The target was 30S ribosomal protein S20 from Rubrivirga.

Target sequence: MPQHKSAAKRVRQDAKRRLRNRYQKVRLRTLVKEIQSETDPADAQAKLNAAKAQIDRLAGRRVVHPNTAARVKSQLERHVQTLG

Starting nanobody, numbered sequentially along the chain: DVQLVESGGGLVQAGGSLGLSCAASGTDFIILSVGWYRQAPGKQREMVATSYSGGRTKYADSAKGRFTISRDNAKNTVYLQMNSLKPEDTAVYYCNYEAISLDLKGGDYWGQGTQVTVSS

Here is the predicted structure of the unmutated complex.
């Protein structure tokens, strides 16, 4: 039945999406913790650039609200500036 | 939500000491910095002391040598020990947490403030 096939496909796609989003959030949290503990300004800047790219990716996929993305980027930028 | 509860303010004579504390409660978060700010009547809010993740501390020139920031990470509590207090230290003192929550929301979290009054 077409409805059963569509429902089964949606369940499988939802599960895959949830796993991907969870992984991307874990990756971002890891980057934030690495920035949190970094003391070298150049290394911190490199980690900041990677974190901003990840935040933008999550915002583009609607995993993170754009306002939240902007706020978190700003917080991390200010933090890295304190290392210089 | 993160809630900050300050305590320890009050009236003290010049030359005296006072200890402030600020306890944070709520959801887990990644703390980037914790600190103390103050605002005297008619003046802008100013940083007094900041403890950054990784253990670095920074003090305003007016606080160096007299004030000590410390933290108890197990209790999510930051402290400000203020010694050799002067009338110009009279202000409302605010604790501040710069943090990113587990759901990846950012926040600049402030307490309600505690009055410190130093009489001559």
């Amino acid at each position: 039945m077409p409805q059963h096939k569509s429902a089964a496909k949606r369940v499988r796609q939802d599960a895959k999406r949830r796993l991907r989003n969870r992984y991307q959030k874990v990756r971002l949290r890891t980057l934030v913790k690495e920035i949190q503990s970094e003391t070298d300004p150049a290394d911190a800047q490199a980690k900041l650039n990677a974190a901003k790219a990840q935040i933008d990716r999550l915002a583009g996929r609607r995993v993170v609200h754009p306002n939240t993305a902007a706020r978190v980027k700003s917080q991390l930028e200010r933090h890295v500036q304190t290392l210089g | 939500d993160v809630q900050l509860v300050e305590s320890g303010g009050g009236l003290v004579q010049a030359g005296g000491s006072l200890g402030l504390s600020c306890a944070a409660s709520g959801t887990d978060f990644i703390i980037l910095s914790v600190g103390w700010y103050r605002q005297a009547p008619g003046k802008q809010r100013e940083m007094v002391a900041t403890s950054y993740s990784g253990g670095r501390t920074k003090y305003a020139d007016s606080a160096k040598g007299r004030f000590t920031i410390s933290r108890d990470n197990a209790k999510n509590t930051v402290y400000l020990q203020m010694n050799s207090l002067k009338p110009e230290d009279t202000a409302v003192y605010y604790c501040n947490y710069e943090a990113i929550s587990l759901d990846l929301k950012g926040g600049d979290y402030w307490g309600q403030g505690t009055q410190v009054t130093v009489s001559s």

Nothing was measured at the bench: every structure and every effect on binding is a model's prediction.

With E98R in CDR3, the binder's hold on the target was predicted to stay about the same. The binder's E98 had rested against the target's Q75 and formed a salt bridge with its R78. The arginine still lay along R78, now with like charges close together. That a charge reversal was tolerated suggested the salt bridge contributed little, as is common for ion pairs exposed to water. The baseline kept E98.

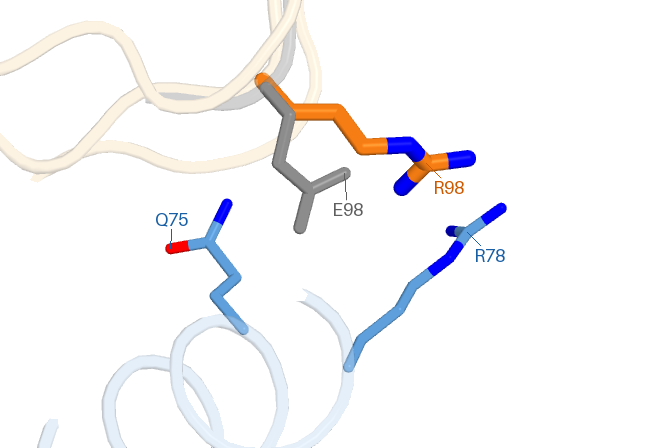
E98R near the target's Q75 and R78, with the old side chain in gray, the new one in orange and target residues in blue. Here and below, any dashes link polar atoms that lie close in one sampled model; a bond that most other predictions lack is treated as absent in the text.

In the L32K variant, predicted recognition of the target was far poorer than in the baseline. This CDR1 leucine had nestled against the target's Q36, Q75 and H79, and with lysine the model could not place the binder reliably. Those neighbors are polar, but their carbon atoms and ring face can suit a hydrophobic partner, whereas a charge confined among them would probably be costly to strip of water. Leucine stayed.

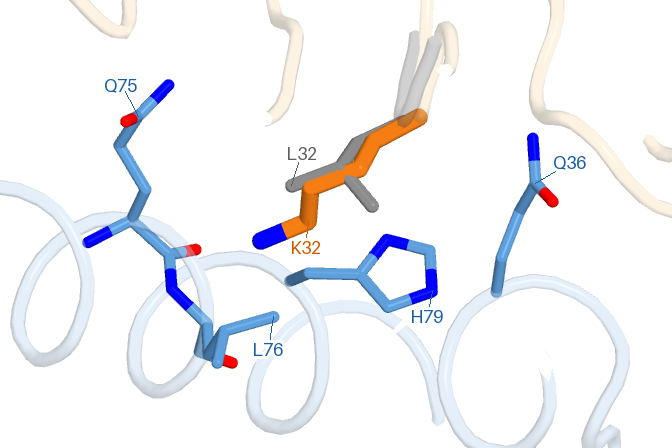
L32K laid onto the earlier design's pose, with the target's Q36, Q75, L76 and H79.

R56K against the baseline was a tie in predicted binding. The CDR2 arginine had only grazed the target's T82 and L83, and lysine grazed T82, while the backbone of the binder's L102 picked up a hydrogen bond to the target's R29. One long cation apparently served as well as another at this edge, and R56 remained.

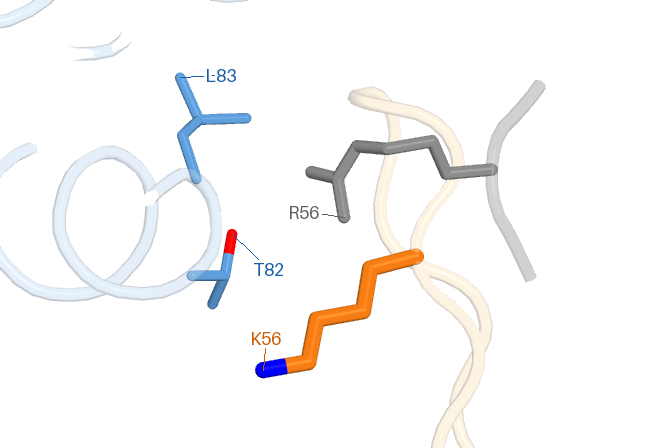
R56K beside the target's T82 and L83.

With L32I+S53R+L104F, the binder's grip was expected to loosen sharply. The mutations touched each CDR: L32 had sat against the target's Q36, Q75 and H79, S53 had hydrogen-bonded to the backbone of its Q36, and L104 had leaned on its K25 and L28. No dependable pose emerged, so the effects of added branching, charge and bulk could not be separated. None was kept.

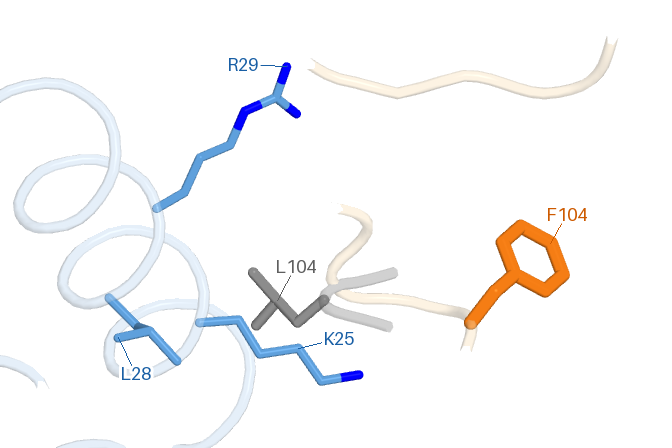
L104F laid onto the earlier design's pose, with the target's K25, L28 and R29.

The G106Y variant was predicted to recognize the target less well than the baseline. This CDR3 glycine had skimmed the target's T68, R71, V72 and Q75, and the tyrosine left the binder's placement uncertain. A loop running so near a helix may have had little room for a ring, or may have needed glycine's backbone freedom. Glycine was retained.

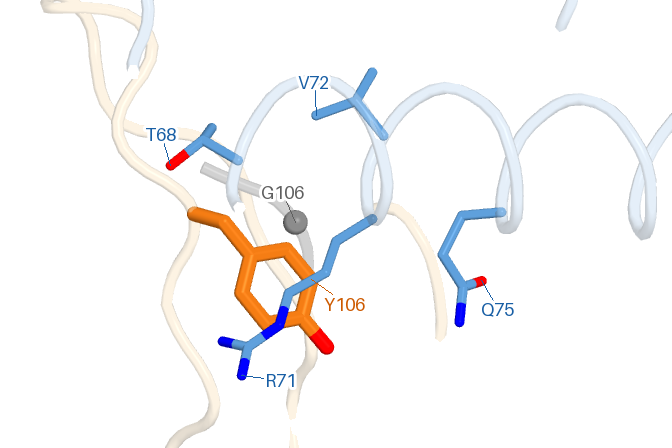
G106Y with the target's T68, R71, V72 and Q75.

Between L104V and the baseline, the predicted advantage in binding went to the variant. The leucine had lain against the target's K25 and L28; valine gave up those contacts and made a backbone hydrogen bond to its R71. The binder's L102 took over K25 and L28, and its I100 gained contact with the target's Q75. The shorter side chain seemed to let CDR3 settle more favorably, and this variant became the baseline.

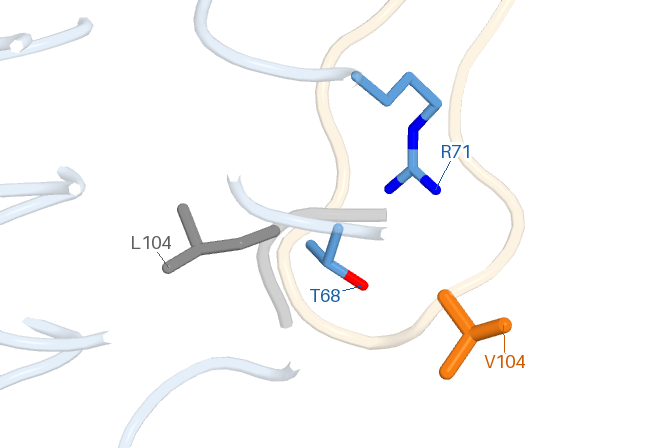
L104V near the target's T68 and R71, with the old binder laid onto the new pose.

Once S53M+A99V+G106S was present, the modelled hold weakened greatly. The binder's S53 had hydrogen-bonded to the backbone of the target's Q36, the backbone of A99 had bonded to its Q75, and G106 had brushed its R71. The variant had no trustworthy pose. Methionine removed a hydroxyl and each substitution added bulk, but no single one could be blamed, and the set was dropped.

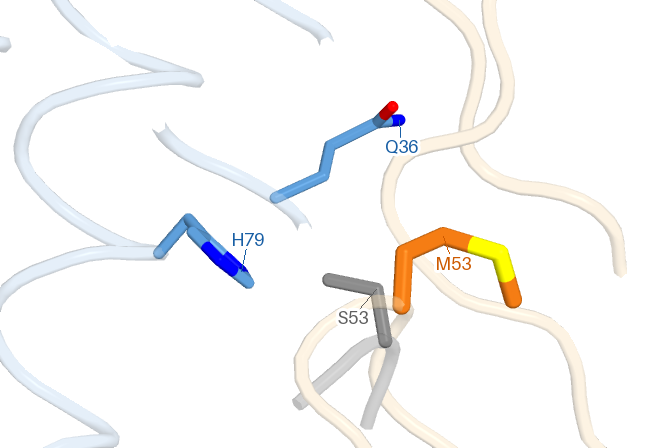
S53M with the target's Q36 and H79.

In the I100K variant, computed recognition fell far below the baseline's. The CDR3 isoleucine had occupied a largely hydrophobic patch formed by the target's V32, V72, Q75 and L76. With lysine, the model found no convincing arrangement, most likely because a charged amine is poorly accommodated among valines and a leucine. The mutation was discarded.

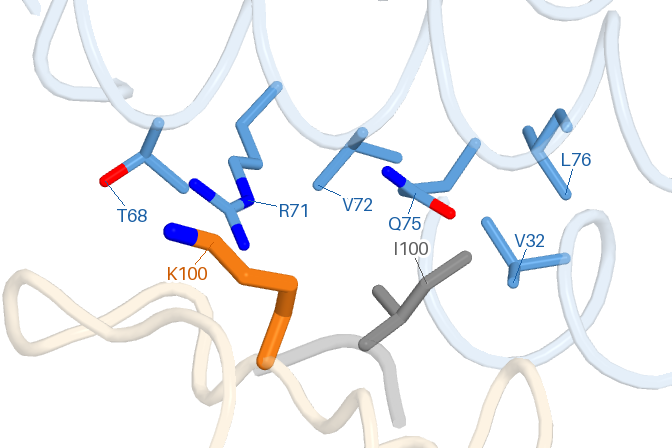
I100K among the target's V32, T68, R71, V72, Q75 and L76.

I100V and the baseline came out about even in predicted binding. Valine kept isoleucine's contacts with the target's V32, V72 and Q75 but no longer reached its L76, which the binder's L32 now touched. Hydrophobic character evidently mattered more here than the extra carbon. With nothing clearly gained, the baseline kept I100.

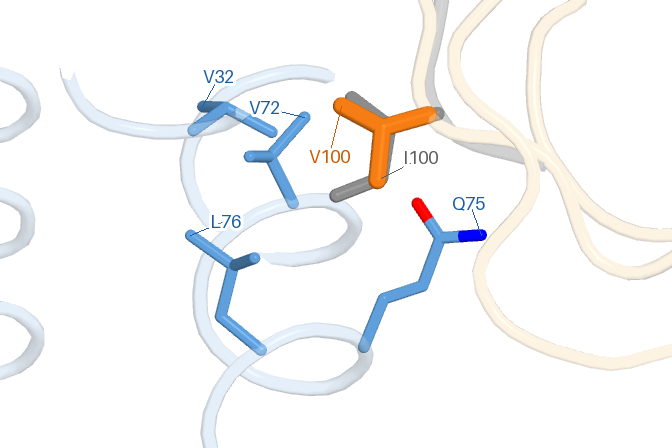
I100V among the target's V32, V72, Q75 and L76.

With D28Q in CDR1, the binder was expected to hold on much as before. Neither the aspartate nor the glutamine made a persistent contact with the target, which probably explained why losing the negative charge mattered so little. D28 was left in place.

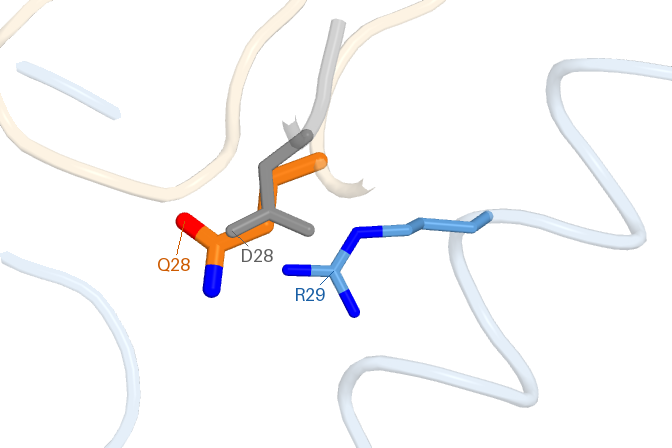
D28Q and the target's R29.

For Y52D+I100L+L102F, predicted recognition was poorer than for the baseline. Aspartate at binder position 52 lost the tyrosine's contact with the target's T82. Leucine at 100 moved to the target's T68 and V72, leaving V32, Q75 and L76, while phenylalanine at 102 kept K25 and L28 but traded R29 for V64.

The binder's E98 gained a hydrogen bond to the target's Q75, but its I30 came away from Q36, its L32 left H79, and its S53 lost the bond to the Q36 backbone. The damage was spread across the loops and could not be pinned on one mutation. The baseline stood.

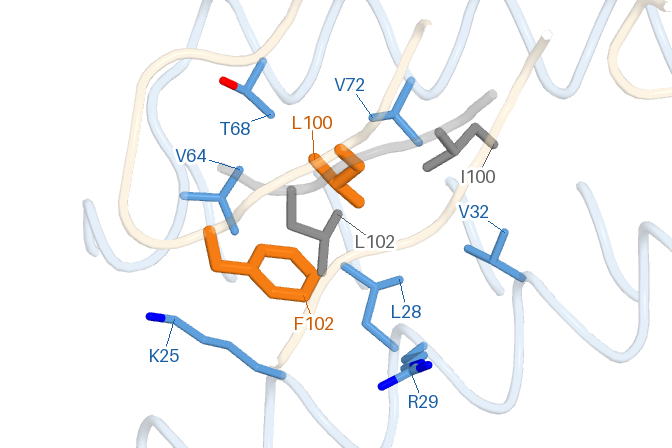
L102F and I100L with the target's K25, L28, R29, V32, V64, T68 and V72.

S101Y against the baseline gave the predicted binding advantage to the baseline. The backbone of this CDR3 serine had hydrogen-bonded to the target's R71. Tyrosine lost that bond and only brushed T68, and the binder's neighboring L102 slipped off the target's K25. The large ring probably disturbed the course of the loop while finding little surface of its own, so serine stayed.

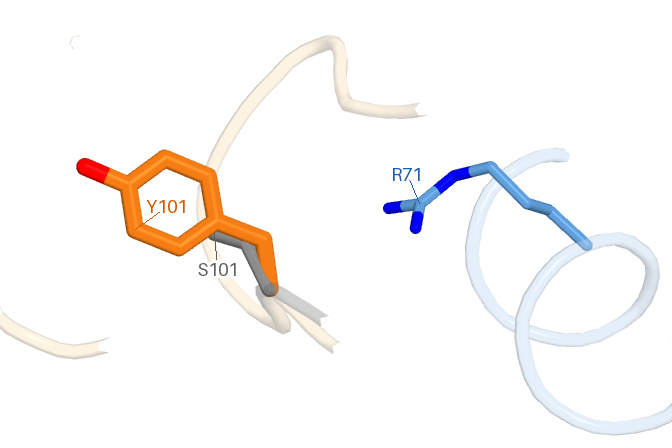
S101Y near the target's R71.

With I30F, the predicted hold loosened drastically. The CDR1 isoleucine had fitted against the target's R29, V32, K33 and Q36, along one face of a helix, where long polar side chains can offer their aliphatic stems. The phenylalanine variant could not be positioned with any certainty. Since both residues are hydrophobic, size or shape was the likely problem, and I30 was kept.

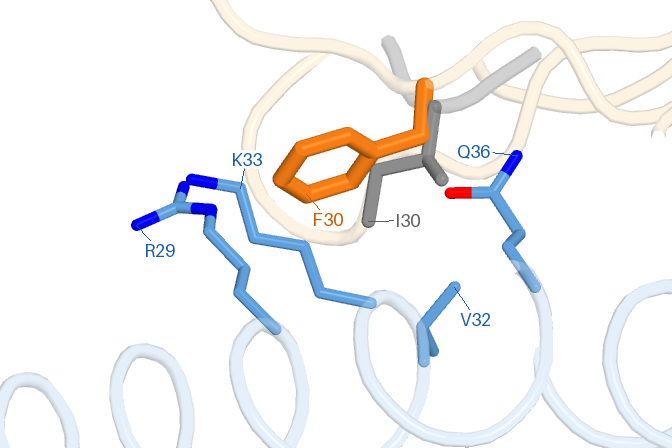
I30F against the target's R29, V32, K33 and Q36.

In the A99V variant, modelled recognition improved over the baseline. Both residues made the same backbone hydrogen bond from CDR3 to the target's Q75. The binder's S53 switched from the backbone of the target's Q36 to its side chain, and I30 lost contact with Q36. These changes did not explain the gain, though a β-branched residue may have steadied the loop. A99V was carried forward, and its result suggested that it had not by itself caused the poor showing of S53M+A99V+G106S.

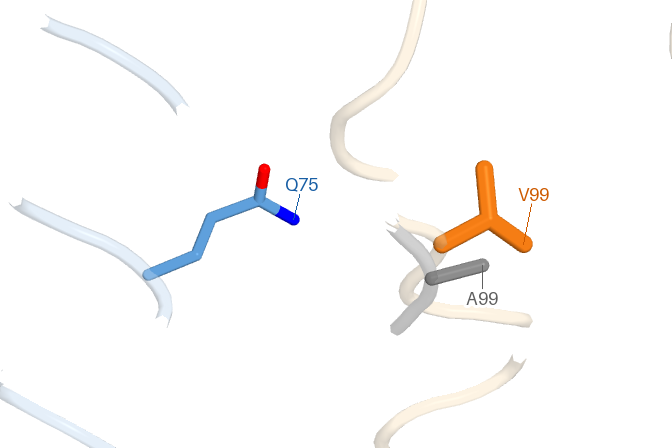
A99V beside the target's Q75.

G106Y, tried on this new baseline, left the predicted advantage in binding overwhelmingly with the baseline. Where glycine had just brushed the target's R71, tyrosine pressed against T68 and R71, and the pose shifted. The binder's V104 reached the target's K25 and L28, and the backbone of L102 bonded to R29.

In exchange, the binder's I30 left the target's V32, its I100 left Q75, and its V99 lost the backbone bond to Q75. The ring seemed to make its contacts by displacing more valuable ones, and glycine was again retained.

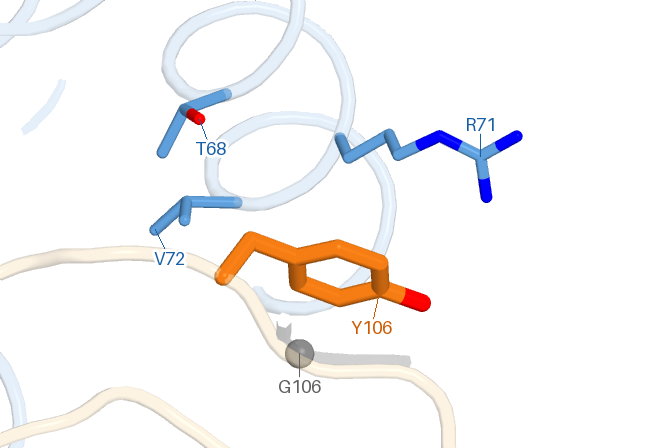
G106Y with the target's T68, R71 and V72.

With E98S, the binder's hold was predicted to remain essentially unchanged. The glutamate had been hydrogen-bonded to the target's Q75 and salt-bridged to its R78, whereas serine made only glancing contact with Q75. Together with E98R, this implied that the ion pair was dispensable. The baseline nonetheless kept its glutamate.

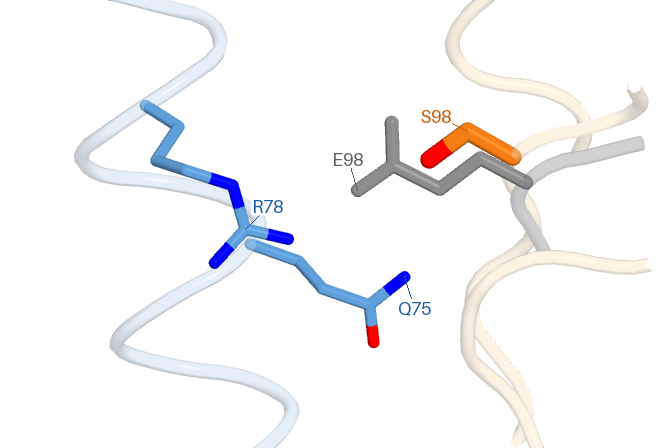
E98S near the target's Q75 and R78.

In the G54S+I100V+V104T variant, predicted recognition was better than in the baseline. Serine at 54 in CDR2 extended glycine's faint contact with the target's Q36 to E38, T39, H79 and L83, all lightly. Valine at 100 again held V32, V72 and Q75 without reaching L76. Threonine at 104 brushed T68 and R71, where valine had by then lacked a lasting contact.

The binder's I30 returned to the target's Q36, and S53 switched back to the Q36 backbone, while R56 lost a hydrogen bond to the target's T82 and D103 a salt bridge to its R29. I100V alone had been neutral on an earlier baseline, which hinted at a role for the new hydroxyls, but neither was tested separately. All three mutations were carried forward.

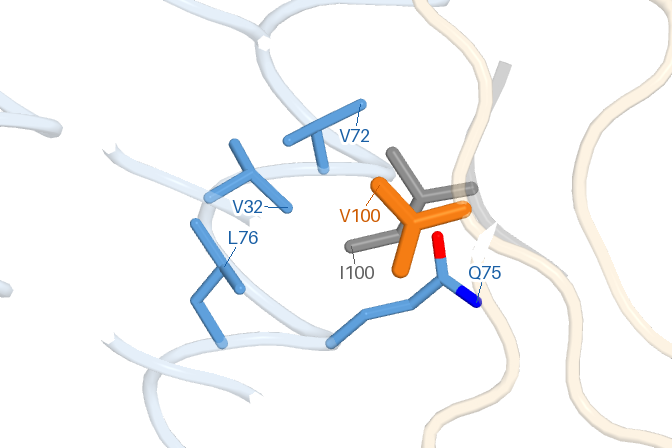
I100V with the target's V32, V72, Q75 and L76.

Comparing Y52H with the baseline, predicted binding favored the baseline. Both CDR2 rings rested on the target's T82, so the contacts offered no clear explanation. The smaller, more polar histidine may simply have covered that surface less well. Tyrosine stayed.

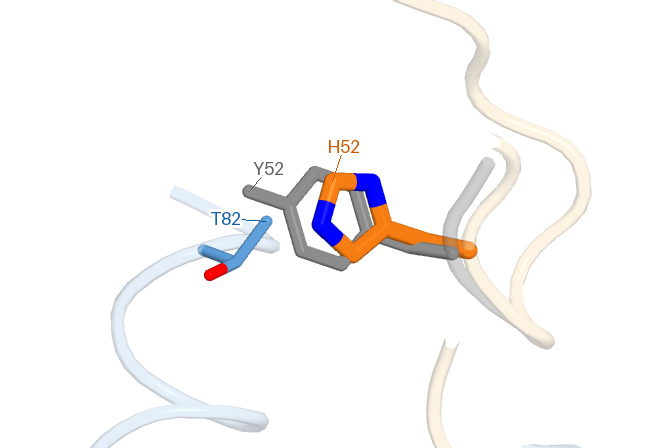
Y52H against the target's T82.

The best design overall therefore carried G54S+A99V+I100V+L104T relative to the start. Its predicted binding was far better than the starting nanobody's, and its interface was modelled with confidence.

Final sequence: DVQLVESGGGLVQAGGSLGLSCAASGTDFIILSVGWYRQAPGKQREMVATSYSSGRTKYADSAKGRFTISRDNAKNTVYLQMNSLKPEDTAVYYCNYEVVSLDTKGGDYWGQGTQVTVSS

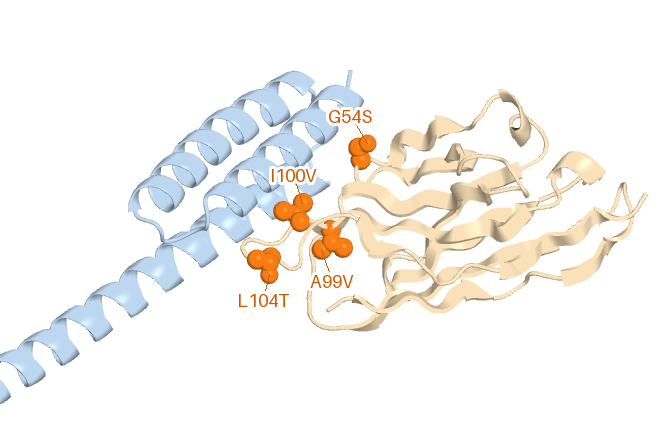
The whole final complex, with the target in pale blue, the binder in pale orange and side chains that differ from the start as orange spheres.

For this target, the predictions favored modest aliphatic side chains laid against its helices. On the binder, that meant isoleucine at 30 against the target's R29, V32, K33 and Q36; leucine at 32 against Q36, Q75 and H79; and valine or isoleucine at 100 against V32, V72 and Q75. Leucine at 102 covered the target's K25 and L28, and tyrosine was preferred to histidine at 52, over its T82.

The modelled hydrogen bonds relied heavily on main-chain atoms. The backbones of the binder's I31, V99 and D103 bonded to the target's Q36, Q75 and R71, respectively, while the binder's S53 and R56 bonded to the backbones of Q36 and T82. Around these, the predictions favored valine at 99 and small residues nearby: serine at 101, glycine at 106, and something shorter than leucine at 104, with threonine there and serine at 54 supported only in combination.

Salt bridges appeared to matter less. The final model paired the binder's D28 with the target's R29 and its E98 with R78, yet both positions had tolerated losing their negative charge in earlier baselines. What the predictions most clearly disfavored was lysine at the hydrophobic positions 32 and 100, and aromatic bulk at 30, 101 or 106.